Q: The starting design is an antibody Fv against a TIGR03792 family protein from an unclassified Synechococcus.

Target: MSDQPIAIEHLCFRVPPGGQRAFVLQDEQVWGPALHQQPGFLGKEVWLDAEDPELVHLIIRWASHAAWKAFPSEQAEALDRQMRPFYVRLEQAREYQLWQPDLLGEGQA

Starting design: VH: QVQLVQSGAEVKKPGSSVKVSCKASGYTFTEHDISWVRQAPGQGLEWIGGIAPNFDQPNYNAKFQGRVTITVDKSTTTAYMELSSLRSEDTAVYFCARERTVQYRSVMDVWGQGTTVTVSS VL: DIQMTQSPSSLSASVGDRVTITCKASQSIADELAWYQQKPGKAPKFLIYAADGRASGVPDRFSGSGSGTDFTLTISSLQPEDFATYFCQQSNSSPYTFGQGTKLEIK

The two are predicted to dock like this:
């Protein structure tokens, strides 16, 4: 089993006013199939911002930072091009390491 | 071939305004944001702001808020940056650059040739 | 604003040398770091995206590394055309900010 910590990708997109649903549906259609076929993709959550209705947060779990980095750049660019009409800009992106009490422990086996 | 061509050099007096143009070609204009960056003589690079052409929505560095207006004309695929109330410290080369998203990461992959703006009494 | 600090500010080296330039962010920017090369009187040229990805047409002697706050650009064997000023840039959050630059000069 891999000892690498789970990586969390947090993307915060600004969408046009009222465009949250359209963004989320497009993200599911464009990125969904590609992510599900990518080794090390663990899942994605979509959070609608409670304070700013124009912000949509994507929380993406990866088996490791290396798994995230392995996503082919040309494919990612092509997929983002299909997303571009649905968002104004990426406001912020952050990477986190998931806290895992048994990350180095043999008990996960 | 992706290309950004900027308007020519300008000499301005303090208190006046300058408007720099950036004509884009070789790509679908609405697929990429345009950024504006300046470089004072012998200095580093400073981001002024940018614009999402599809939404005609600018985003400004707070340092320039209130003095800068960034616009686009989609029919001519041209971006504009207008800086008002010029001071001598605004003397710089002004660049436009195309933003490209790679794995959600924005980079300025193509730059215009630069426009020298000189502000002197 | 995220401050980007480059080290060293200037560096003298010879053709064939290996050089390393560092860039430190005032807070985590994940891998949202690009490197640019600028020669006198020219616009910056895009070299590295995502901390370690080479742009199309950039020679493989250029490599980047890092994540979080600490980043490195390495040129493994300097060529005459590599003498220039190098800038890092974060695109993690607005306003985008650049390092102050590292001038690489021929010794």

How does it sit?

A: All structures and binding effects here are computed predictions, not measurements. HC and LC mark the antibody's heavy and light chains, each numbered sequentially.

HC Tyr104 lies against target Leu11, Phe13 and Trp31, and HC Phe55 against target Pro16, Pro85, Tyr87 and Val88. HC Asp33, HC Arg100 and LC Asp31 form salt bridges with target Arg84, Glu77 and Lys69, respectively.

Q: With HC Q103V, does the binder become less sticky?

A: No, it is predicted to be about equally sticky. Glutamine grazes target Ser73 and Ala76, while valine settles against Ala76, apparently too small a difference to matter. The start remains the parent sequence, on which variants are built.

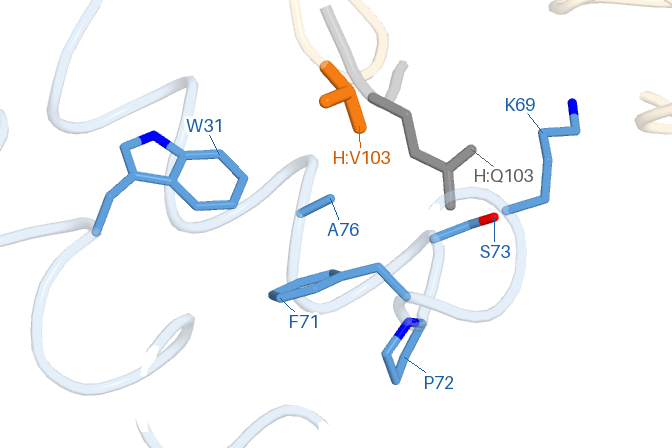
HC Q103V near target Ser73 and Ala76, with the old side chain gray, the new one orange and target residues blue. Only one of the repeated predictions is pictured each time, with dashes for its possible hydrogen bonds; the discussion ignores those that don't recur across predictions.

Q: Which binds more strongly, HC V102L or the parent sequence?

A: Neither; their predictions look equivalent. Valine has no stable contact, and the longer leucine reaches target Glu77, a charged partner that probably offers it little.

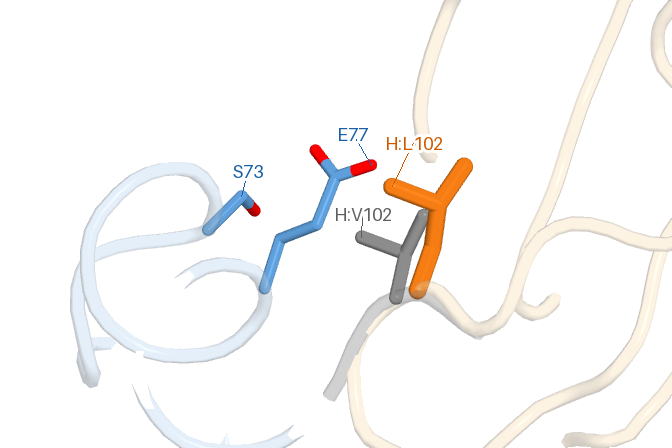
HC V102L beside target Ser73 and Glu77.

Q: If we make HC Y104R, do we lose affinity?

A: No, predicted affinity is kept. Arginine gives up tyrosine's contact with target Phe13 and hydrogen bond to Trp31, but still touches Leu11 and Trp31. Its hydrocarbon stem may partly replace the ring.

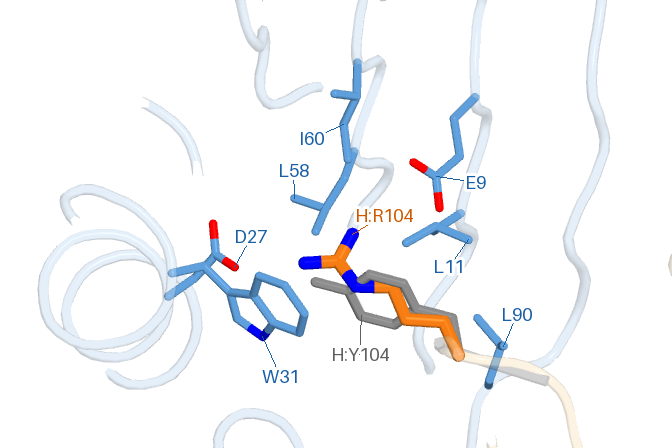
HC Y104R among target Leu11, Trp31 and Leu90.

Q: Does HC Q103V + HC Y104F compromise binding?

A: No, modelled binding matches the parent sequence. Valine meets target Ser73, and phenylalanine retains target Leu11 and Trp31 without the Phe13 contact or hydrogen bond. The tyrosine hydroxyl therefore seems dispensable.

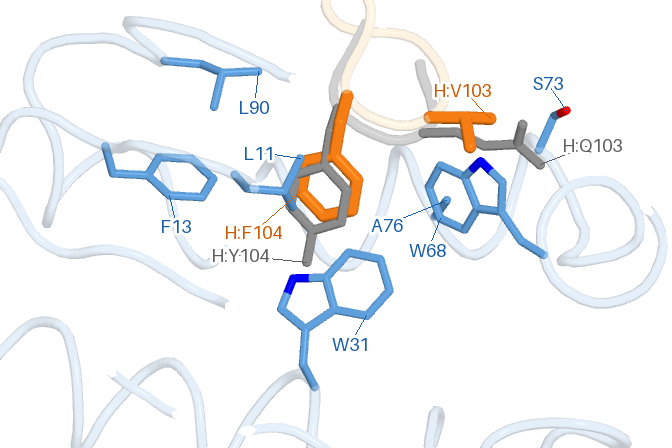
HC Q103V + HC Y104F with target Leu11, Trp31 and Ser73.

Q: Is the HC R100D variant less sticky?

A: Yes, it is predicted to be less sticky. The salt bridge to target Glu77 cannot survive, and aspartate might repel that glutamate. No reliable pose emerges, so this explanation is an inference.

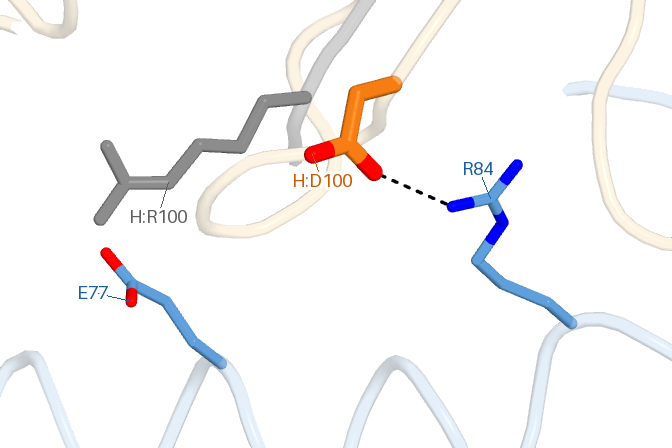
HC R100D with target Glu77 and Arg84.

Q: How does LC A30R rank against the parent sequence?

A: They look equivalent in the prediction. Alanine only brushes target Glu95, whereas arginine lies along Trp68, Ala93, Arg94 and Glu95 and pairs with Glu9. The cost of confining a flexible, charged side chain may cancel those gains.

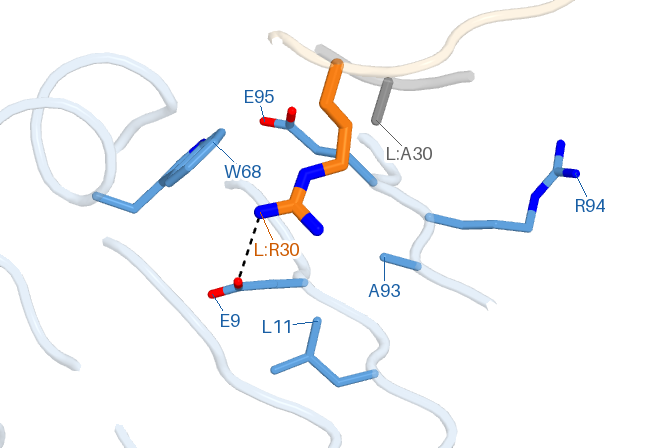
LC A30R near target Glu9, Trp68 and Glu95.

Q: Does LC N92L cost affinity?

A: No, computed affinity holds. Asparagine's hydrogen bond to the backbone of target Ala93 gives way to a nonpolar contact with the same residue, seemingly an even trade.

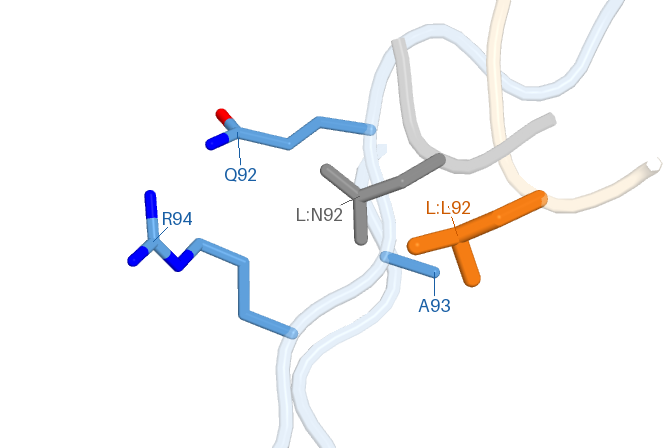
LC N92L beside target Gln92, Ala93 and Arg94.

Q: Is binding compromised by HC E31D + HC Q57Y?

A: No, it is expected to match the parent sequence. Glutamate skims target Arg81 and Arg84, aspartate only Arg84. Tyrosine keeps glutamine's contact with target Val88, adds Arg14 and hydrogen-bonds to Glu54. These contacts don't explain the lack of improvement, and the parent sequence is still the start.

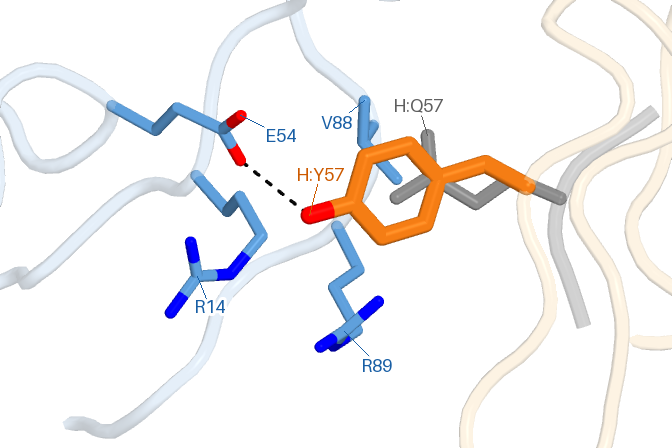
HC Q57Y with target Arg14, Glu54 and Val88.

Q: With HC F55D + HC R105V, does the binder lose stickiness?

A: Yes, the predicted loss is large. Phenylalanine covered the hydrophobic patch around target Pro85 and Val88, and arginine rested on target Trp68. Aspartate probably suits that patch poorly, and valine may fall short of the tryptophan. The variant's placement is uncertain, however, and neither mutation can be blamed alone.

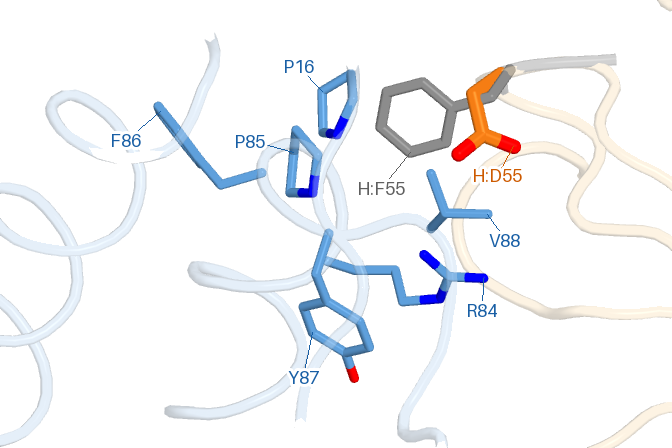
HC F55D, laid onto the earlier design's pose, near target Pro16, Pro85, Tyr87 and Val88.

Q: Between HC A52N and the parent sequence, which binds more strongly?

A: The variant appears stronger in the prediction. Alanine simply touches target Val88, while asparagine hydrogen-bonds to its backbone, plausibly satisfying a polar group beside the hydrophobic patch. This variant becomes the parent sequence.

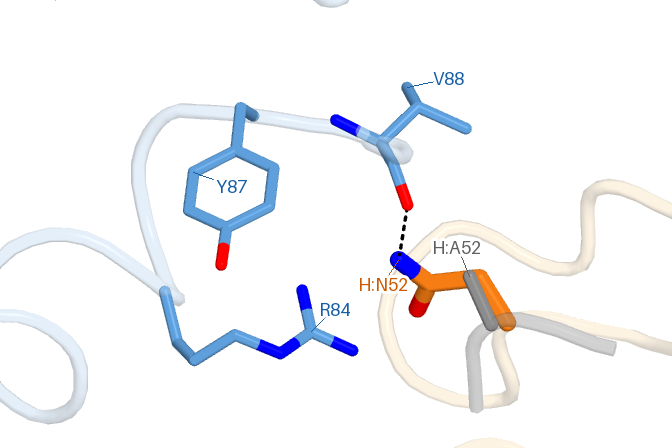
HC A52N beside target Arg84, Tyr87 and Val88.

Q: If we make HC R100G + LC S93D, does affinity drop?

A: Yes, predicted affinity falls sharply. Serine hardly reached target Glu91, and aspartate gains a salt bridge with Arg94, but glycine loses the one with Glu77. HC Thr101 also leaves target Asp80, and HC Tyr104 loses packing against target Leu11 and Trp31. Glycine may loosen this loop, though the two mutations' effects aren't separated.

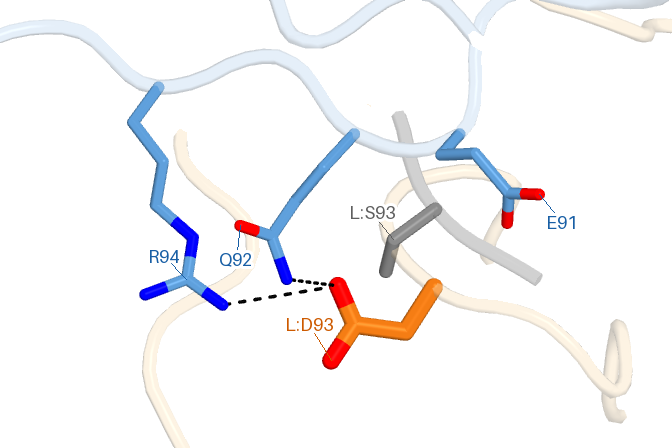
LC S93D near target Glu91 and Arg94.

Q: Does HC Q103V + LC A30I compromise binding?

A: No, it is a predicted improvement, and both mutations join the parent sequence. Valine keeps glutamine's contact with target Ala76 and adds Glu77. Isoleucine extends alanine's contact with target Glu95 to Trp68, Ala93 and Arg94.

Elsewhere, HC Thr101 shifts from target Asp80 to Arg84, HC Tyr104 trades packing against target Trp31 for a backbone hydrogen bond to Asp80, and LC Asp31 loses its salt bridge. Valine alone was neutral earlier, which hints at isoleucine's hydrophobic bulk, but the gain belongs to the pair.

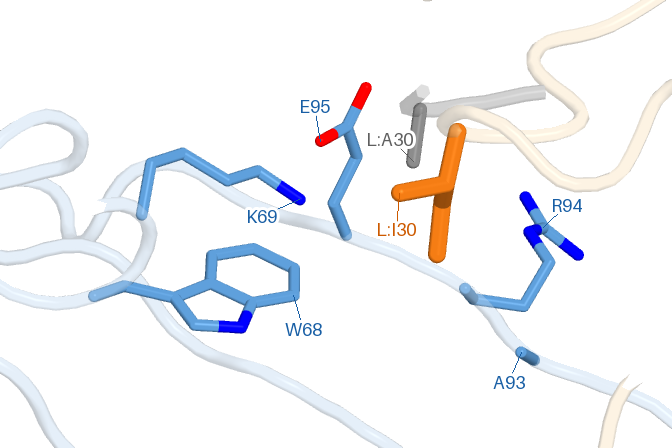
LC A30I among target Trp68, Ala93, Arg94 and Glu95.

Q: Does LC I30R leave the binder less sticky?

A: Yes, less sticky as modelled. Arginine touches the same residues as isoleucine and adds a salt bridge to target Glu9. LC Asp31 regains target Lys69 and HC Tyr104 hydrogen-bonds to target Trp31, while HC Thr101 loses packing against target Arg84. The added polar contacts may not repay the cost of partly burying a charge.

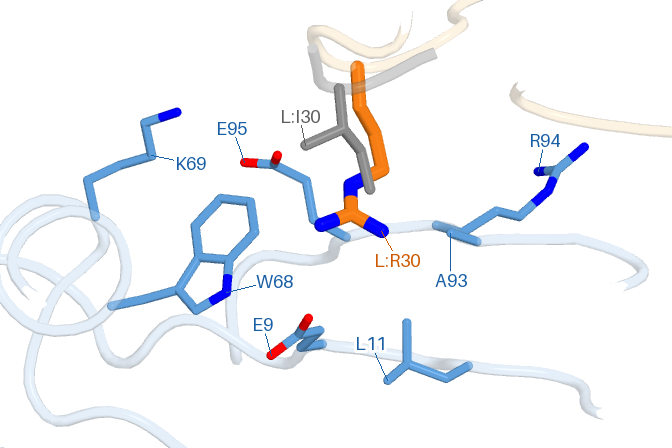
LC I30R with target Glu9, Trp68 and Glu95.

Q: Rank LC I30E against the parent sequence: which is stronger?

A: The parent sequence is predicted to bind more strongly, so isoleucine stays. Glutamate keeps target Trp68 and Glu95 but loses Ala93 and Arg94, although HC Tyr104 settles back against target Trp31. Reduced coverage and repulsion from target Glu95 are likely causes.

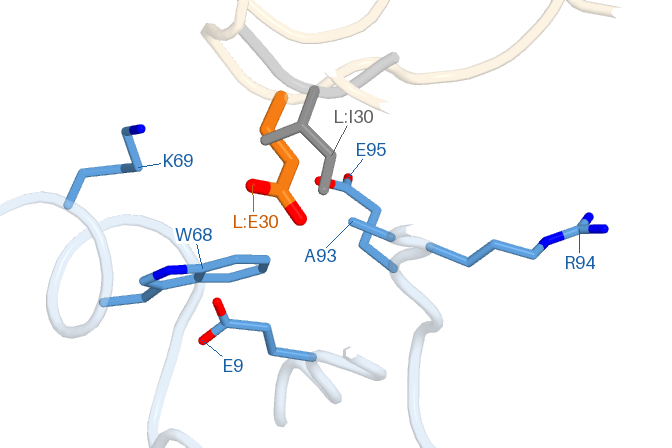
LC I30E near target Trp68, Arg94 and Glu95.

Q: Do we lose affinity with LC E32F?

A: No, we gain predicted affinity, and the mutation is kept. Glutamate scarcely meets target Ala93, whereas phenylalanine rests against both Leu90 and Ala93, nonpolar residues that probably suit a ring better than a charge. Meanwhile, HC Glu31 pairs with target Arg81, HC Asn52 moves its hydrogen bond from the backbone of target Val88 to that of Arg84, and HC Thr101 releases target Arg84.

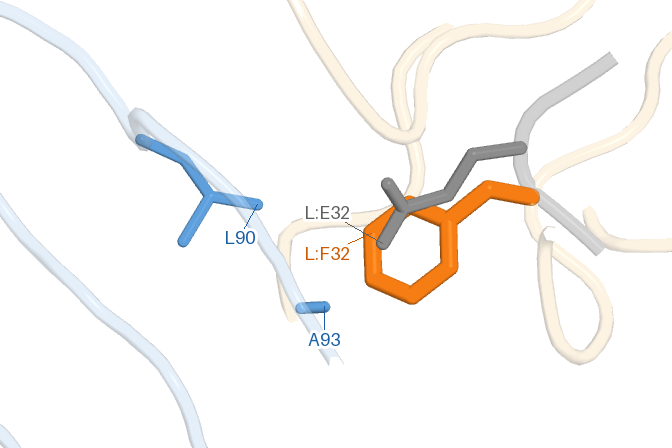
LC E32F beside target Leu90 and Ala93.

Q: Which design is best overall?

A: The one carrying HC A52N + HC Q103V + LC A30I + LC E32F. It is predicted to bind far better than the start, with a confidently modelled interface.

Final design: VH: QVQLVQSGAEVKKPGSSVKVSCKASGYTFTEHDISWVRQAPGQGLEWIGGINPNFDQPNYNAKFQGRVTITVDKSTTTAYMELSSLRSEDTAVYFCARERTVVYRSVMDVWGQGTTVTVSS VL: DIQMTQSPSSLSASVGDRVTITCKASQSIIDFLAWYQQKPGKAPKFLIYAADGRASGVPDRFSGSGSGTDFTLTISSLQPEDFATYFCQQSNSSPYTFGQGTKLEIK

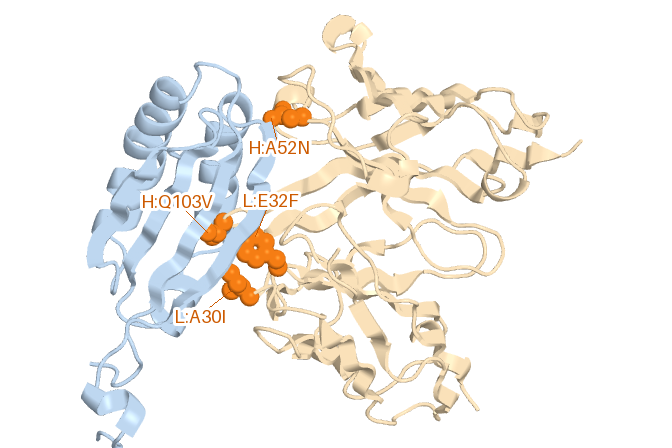
The final complex, with the target pale blue, the binder pale orange and side chains that differ from the start as orange spheres.

Q: What does this target want from a binder?

A: The predictions favor hydrophobic side chains on the light chain: isoleucine at LC 30 against target Trp68 and the Ala93 to Glu95 strand, and phenylalanine at LC 32 against target Leu90 and Ala93. At HC 52 they favor asparagine, which can hydrogen-bond to the target's backbone.

They also favor keeping HC Arg100 opposite target Glu77 and, judged only as a pair, HC Phe55 on the hydrophobic patch and HC Arg105 on target Trp68. HC 104 sits against target Leu11 and Trp31 and accepts tyrosine, phenylalanine or arginine, all large.

They disfavor replacing LC Ile30 with either charge, reversing the charge at HC 100, or changing HC 55 and HC 105 together to aspartate and valine. Extra contacts alone, even salt bridges, do not reliably improve predicted binding.